Mutations in a minibinder against adenylosuccinate lyase

The target is adenylosuccinate lyase, or possibly one domain of it: MPPPRTLSPGWGPRTARAAAALATNELRVAYALHPVRLLTELRAPEAVPALITTLRRRLRPHDPYRRVALACVEGLGELGDPRAEPVLGDALAHPALAEAAVRALARIPRPR

The starting binder is: PSLIIELIRMIIADIKDMMRLVRRLRETGEFDDDPEGIAHLSLEALEEMSEIFRDMLREYESA

Modelled complex:
């Protein structure tokens, strides 16, 4: 297993911006899946807004491709940012997402 | 390879698919039905994004 390495200073921001653009693409929703997961792994500043945007687009009664919505819910829980609370709350009304949304909300700090 | 490397490889493959789709739409002359879907995913932007992800792979593989 190679040791961890320090990436060049410009690598992270460029990669995160490209992944965010792909995550919010309007060509085909399936192309958002891997970028959503990458943004989560990188914990990039762009991740939370991009995942919220992508998830909102998937909150519909008969979403035929739920893997992207699930990846967004799981990623937002992993990232733990309170900005995601409203869209995760909306996800509770969707049976395919509800269990994941409960788990994600439990990982987000609540303001007092 | 780490999960990040696997994800980057899959994204590069997806970008190639997206570029093929954009080229076919342009060849068929269906621009009038497309503008909101393709407007921010031009071939030039897709190529630039692919280069960014390939650069990342090269940095990991040189370790």
């Amino acid at each position: 297993m190679p040791p961890p390495r320090t990436l060049s200073p410009g690598w992270g921001p460029r990669t995160a911006r490209a992944a965010a653009a792909l995550a919010t693409n309007e060509l085909r929703v399936a192309y958002a899946l891997h970028p959503v997961r990458l943004l989560t792994e990188l914990r990039a500043p762009e991740a939370v807004p991009a995942l919220i945007t992508t998830l909102r687009r998937r909150l519909r009664p008969h979403d035929p491709y739920r893997r992207v919505a699930l990846a967004c819910v799981e990623g937002l829980g992993e990232l733990g940012d309170p900005r995601a609370e409203p869209v995760l709350g909306d996800a509770l009304a969707h049976p395919a997402l509800a269990e994941a949304a409960v788990r994600a909300l439990a990982r987000i700090p609540r303001p007092r | 390879p780490s999960l990040i490397i696997e994800l980057i490889r899959m994204i590069i493959a997806d970008i190639k698919d997206m570029m093929r789709l954009v080229r076919r739409l342009r060849e068929t002359g269906e621009f009038d039905d497309d503008p909101e879907g393709i407007a921010h995913l031009s071939l030039e932007a897709l190529e630039e994004m692919s280069e960014i992800f390939r650069d990342m792979l090269r940095e990991y593989e040189s370790a």

All structures and binding effects described here come from computation, and none has been measured.

The first candidate, Phe53Asn, is predicted to impair binding severely. In the binder's second helix, Phe53 lies against target Thr15, Ala18, Ala19, Leu22 and Leu38, whereas the asparagine variant has no reliable placement on the target. A small polar amide probably cannot cover this mostly nonpolar patch. The starting binder remains the incumbent, the best design so far.

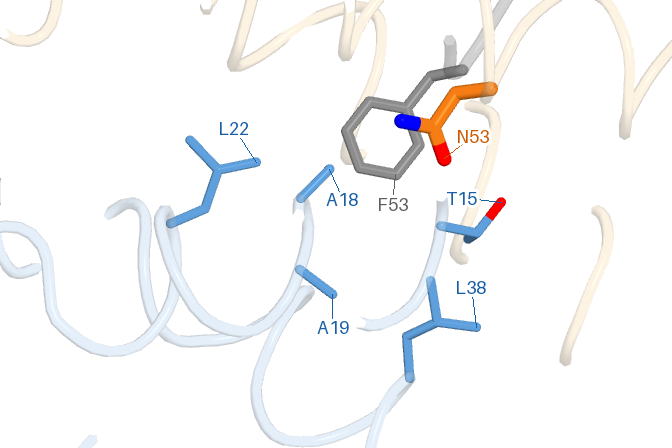
Phe53Asn with target Thr15, Ala18, Ala19, Leu22 and Leu38; close-ups show the old side chain in gray, the new in orange and target residues in blue. In every panel, a dashed line is a polar contact in that particular model; the text follows the consensus of the predictions, so the two can differ.

Predicted binding after Leu41Phe is better than that of the incumbent. This binder loop position trades contact with target Asn25 for packing against Leu27, a plausible partner for an aromatic ring. Elsewhere, binder Ile8 reaches target Trp11, binder Asp14 hydrogen-bonds to His34, and binder Glu36 forms a salt bridge with Arg28, while the first helix loses contacts with target Leu22 and Tyr31. The gain may therefore extend beyond the ring itself. Leu41Phe is carried forward.

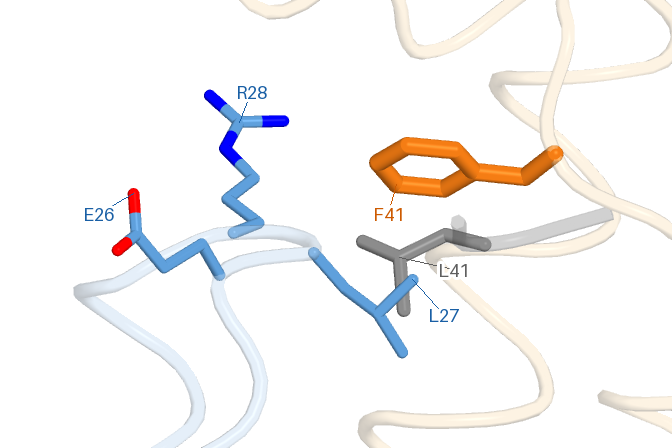
Leu41Phe with target Glu26, Leu27 and Arg28, the old binder overlaid on the new pose.

Phe53Gln greatly weakens modelled binding. Where the ring covers target Ala18, Ala19 and Leu22, glutamine only grazes Ala18, and binder Ala63 loses target Thr6. Although longer than asparagine, this amide appears no better suited to the nonpolar surface, and it is dropped.

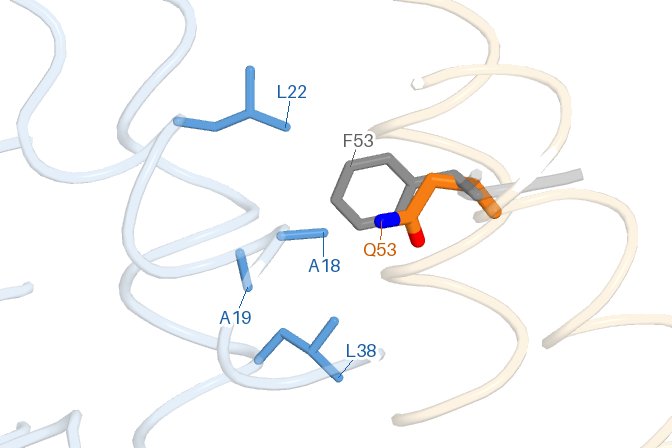
Phe53Gln with target Ala18, Ala19, Leu22 and Leu38.

With Leu7His, binding drops in the model. This residue of the binder's first helix keeps target Arg37 and Leu38 but loses His34, as does the hydrogen bond from binder Asp14. A polar ring likely fits here less well than a branched hydrocarbon, so leucine stays.

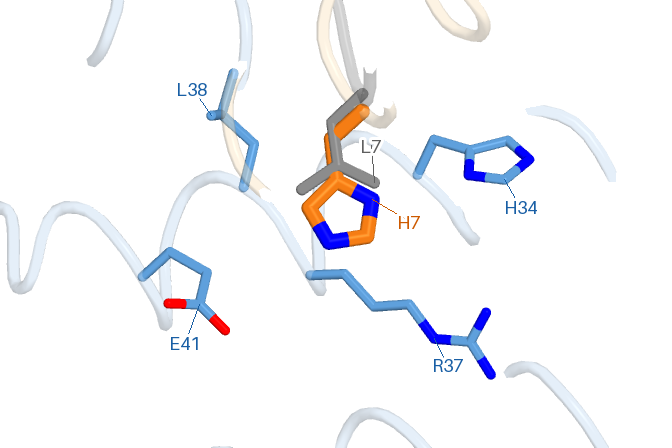
Leu7His with target His34, Arg37, Leu38 and Glu41.

For Glu59Leu, the model returns essentially unaltered binding. Glu59, late in the binder's second helix, hydrogen-bonds to target Ser8, forms a salt bridge with Arg14 and rests on Trp11. Leucine gives up the polar bonds and lies against target Leu7 and Trp11. Added nonpolar contact may offset the loss, though contacts elsewhere also change. The incumbent stands.

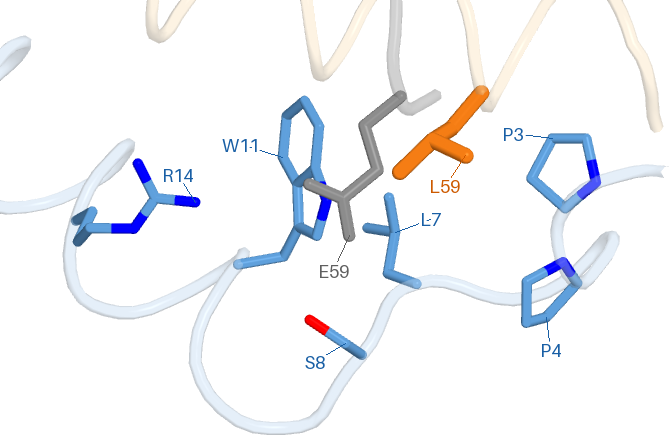
Glu59Leu with target Leu7, Ser8, Trp11 and Arg14.

Expected binding after Tyr60Leu is on par with that of the incumbent. The binder's tyrosine packs against target Leu7 and Trp11, while the smaller leucine makes no lasting contact. New contacts from binder Ile52 to target Arg14 and from binder Phe53 to Thr15 may compensate. The mutation is not retained.

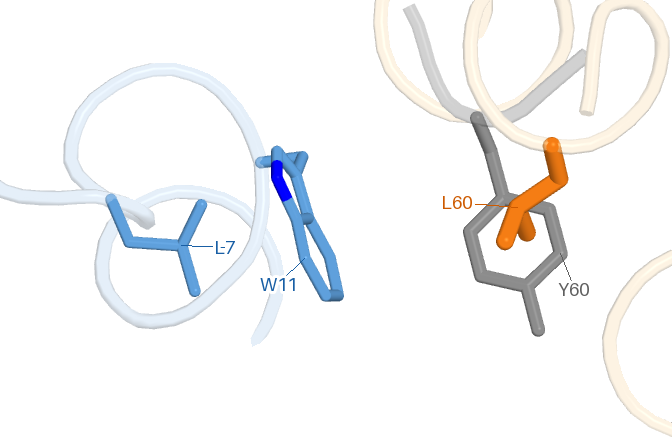
Tyr60Leu with target Leu7 and Trp11.

Phe53His sharply weakens predicted binding. The phenylalanine's packing against target Ala18, Ala19 and Leu22 gives way to a complex that cannot be modelled with confidence. A ring alone is evidently insufficient: all three replacements are more polar than phenylalanine, suggesting that this patch needs hydrophobic bulk. Phe53 stays.

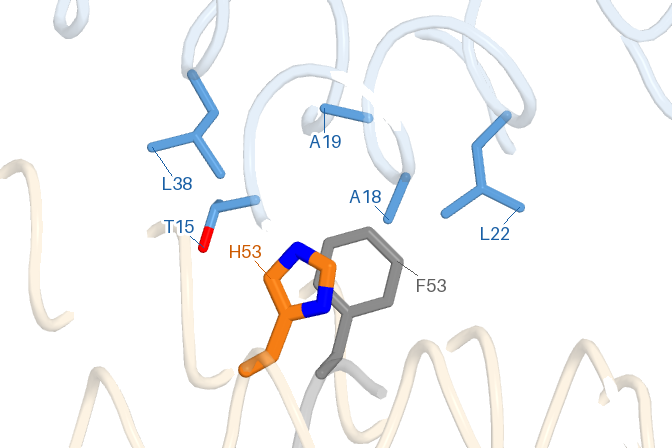
Phe53His with target Thr15, Ala18, Ala19, Leu22 and Leu38.

With Glu59Trp, computed binding holds steady. The indole keeps contact with target Trp11 but forfeits the polar bonds to Ser8 and Arg14, and the binder shifts, with its Ile15 and Met18 reaching target Leu22. As with leucine, those exposed polar bonds appear replaceable. The incumbent is unchanged.

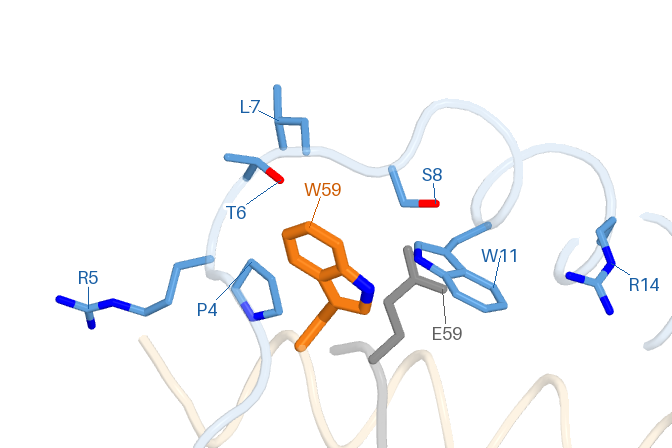
Glu59Trp with target Leu7, Ser8, Trp11 and Arg14.

The prediction for Leu3Pro is little change in binding. Both side chains touch target Glu41. Proline usually disrupts helices, but it is probably tolerated here because the first turn of a helix does not need the backbone hydrogen it lacks. Leu3 is kept.

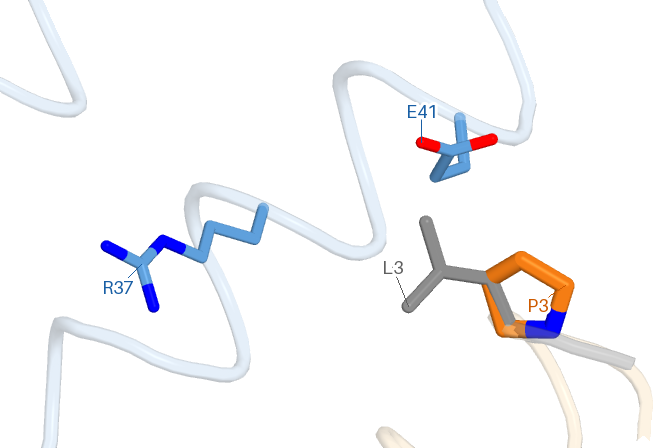
Leu3Pro with target Arg37 and Glu41.

Modelled binding after Met56Leu is better than that of the incumbent. From the binder's second helix, both residues pack against target Trp11, Arg14 and Thr15 and make a backbone hydrogen bond to Trp11, while binder Glu59 loses its bonds to Ser8. The contacts do not explain the gain, although the less flexible leucine may cost less to hold in place. The incumbent now carries Leu41Phe + Met56Leu.

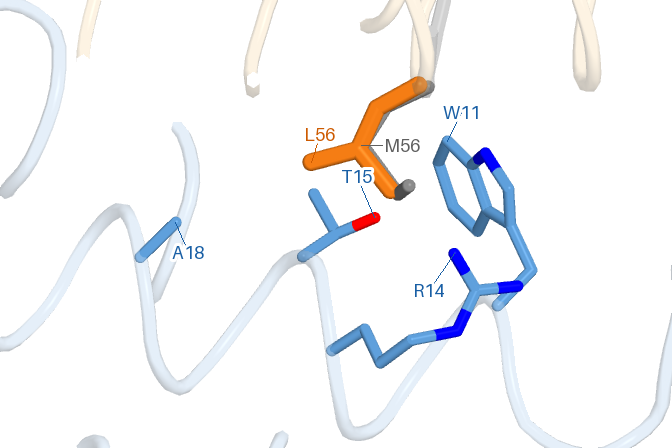
Met56Leu with target Trp11, Arg14, Thr15 and Ala18.

Met18Gln leaves predicted binding about where it is. Glutamine, similar in length to methionine, preserves the contact between the binder's first helix and target Tyr31. This site seems to accept a polar tip, but the mutation is not adopted.

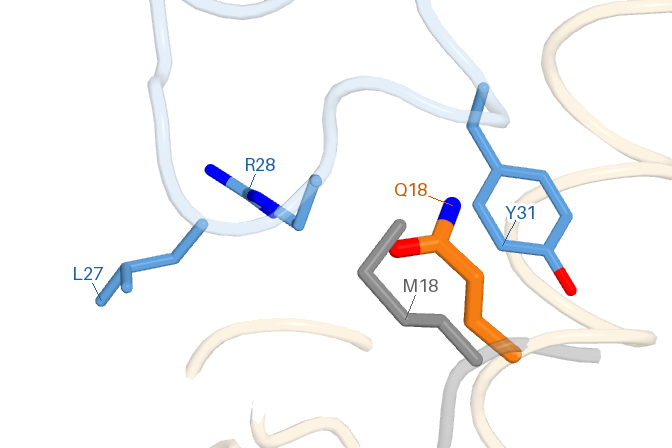
Met18Gln with target Leu27, Arg28 and Tyr31.

With Ala39Asp, binding falls in the model. Neither residue at this binder loop position makes sustained contact with the target, but nearby binder Glu36 loses a hydrogen bond to target Tyr65. The effect is presumably indirect, perhaps from added charge disturbing an already acidic loop. Alanine stays.

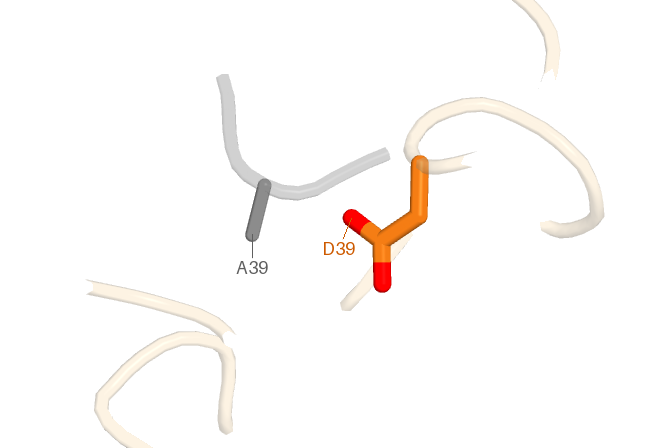
Ala39Asp, the old binder overlaid on the new pose, with no target residue near enough to draw.

For Met10Ser, the model indicates strongly impaired binding. Serine still touches target His34 from the binder's first helix, but the pose moves: binder Ile4 loses target Leu38, binder Ile8 loses Trp11, and binder Glu36 loses Tyr65. Methionine's length and helix preference may help seat the whole binder, and it is kept.

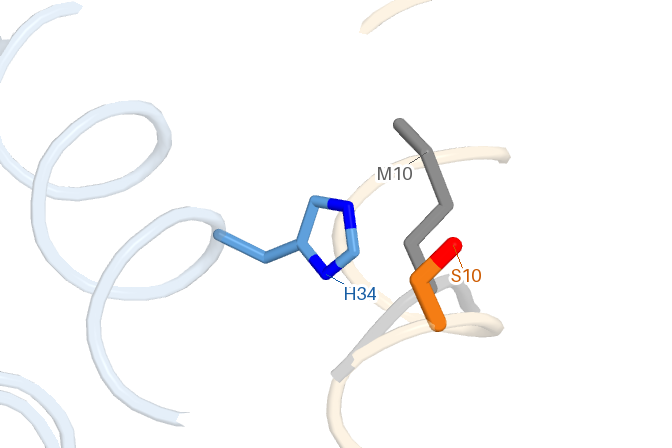
Met10Ser with target His34.

Computed binding after Asp17Glu roughly matches that of the incumbent. Both acids, in the binder's first helix, only brush target Tyr31, so the extra methylene finds no new partner. The incumbent stands.

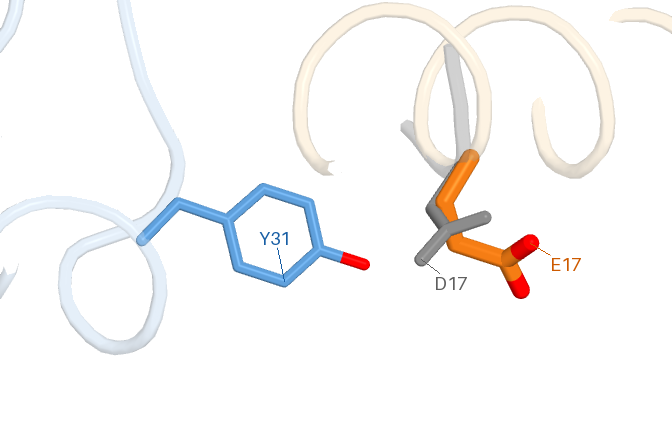
Asp17Glu with target Tyr31.

Ser62Gln leaves expected binding much as it is. Near the binder's C-terminus, serine and glutamine alike make only marginal contact with target Arg5. The longer side chain adds no evident grip and is not kept.

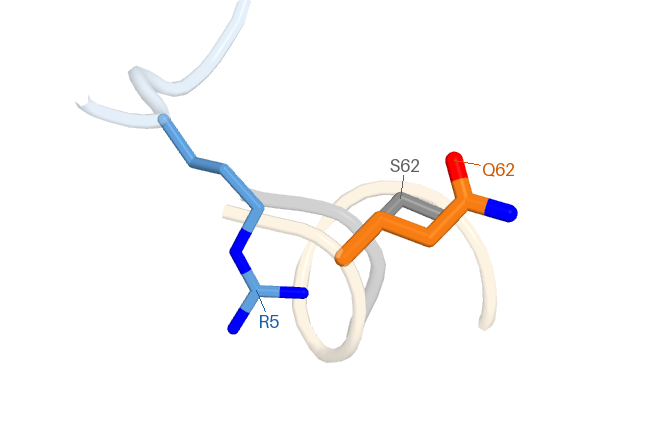
Ser62Gln with target Arg5.

With Ser62Glu, modelled binding holds level. Glutamate could in principle pair with target Arg5, but it loses even the serine's faint contact, possibly because this end of the binder is exposed and mobile. Serine remains.

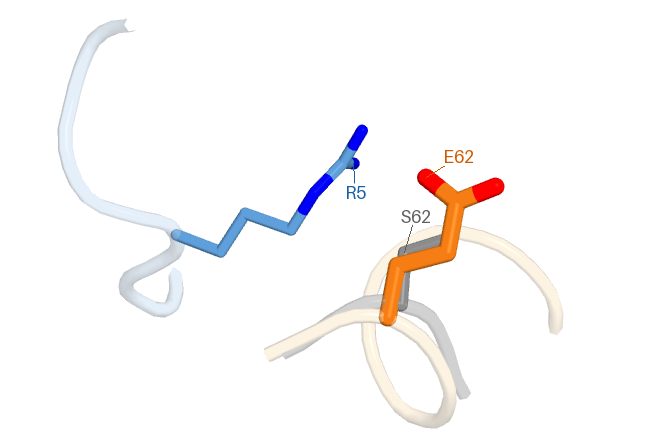
Ser62Glu with target Arg5.

The model output for Tyr60Phe is impaired binding. Without the hydroxyl, the binder's ring keeps target Leu7 but no longer reaches Trp11. Because leucine loses both contacts with no predicted penalty, neither that loss nor the missing hydroxyl accounts for the result alone. Tyr60 stays.

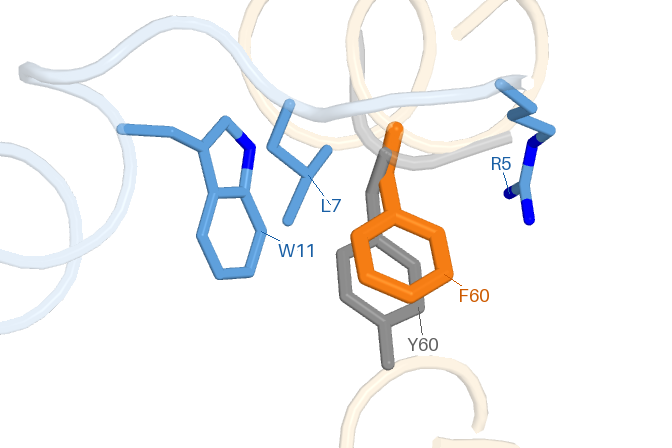
Tyr60Phe with target Arg5, Leu7 and Trp11.

Predicted binding after Phe41Met is far worse than that of the incumbent. Methionine fails to hold the ring's contact with target Leu27. The hydrogen bond from binder Asp14 to target His34 also disappears, as do the packing of binder Ile8 and the backbone bond of binder Leu56 with target Trp11. Together with the earlier leucine comparison, this suggests that a broad, rigid ring anchors the loop better than an aliphatic chain. Phe41 is retained.

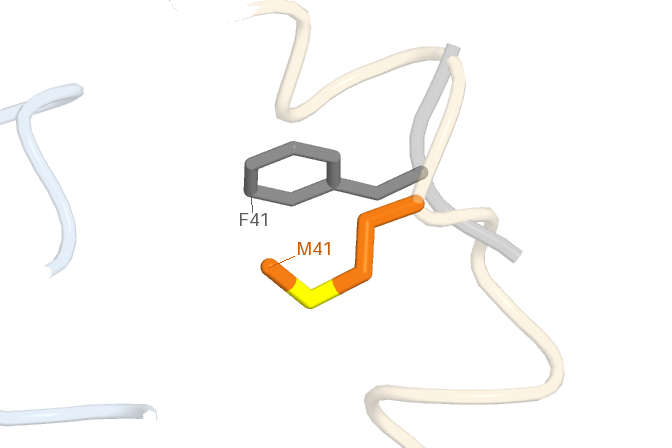
Phe41Met, the old binder overlaid on the new pose, with no target residue near enough to draw.

The best design overall carries Leu41Phe + Met56Leu and is predicted, with a confidently modelled interface, to bind far better than the starting binder: PSLIIELIRMIIADIKDMMRLVRRLRETGEFDDDPEGIAHFSLEALEEMSEIFRDLLREYESA

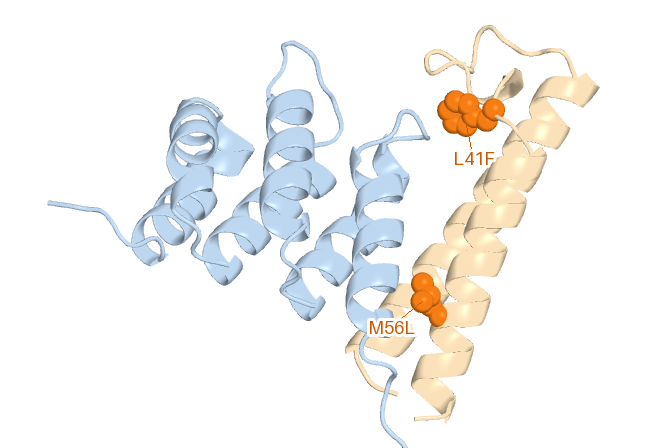
The final complex, with the target in pale blue, the binder in pale orange and the Leu41Phe + Met56Leu side chains as orange spheres.

The predictions favor a binder that covers this target with well-fitted nonpolar side chains. On the second helix, they favor a large hydrophobic residue at 53, where phenylalanine meets target Ala18 and Leu22, and leucine at 56 against target Trp11, Arg14 and Thr15. In the loop, they favor an aromatic ring at 41 against target Leu27. On the first helix, Leu7 and Met10 are preferred along the target surface around His34 and Leu38, which binder Ile4, Ile8 and Ile11 also contact, although these are untested.

Binder positions 3, 17, 18, 59 and 62 tolerate the replacements tried without a predicted gain, and position 60 accepts tyrosine or leucine. The changes to avoid, according to the model, are above all polar residues at 53, serine at 10 and methionine at 41, followed by histidine at 7, aspartate at 39 and phenylalanine at 60.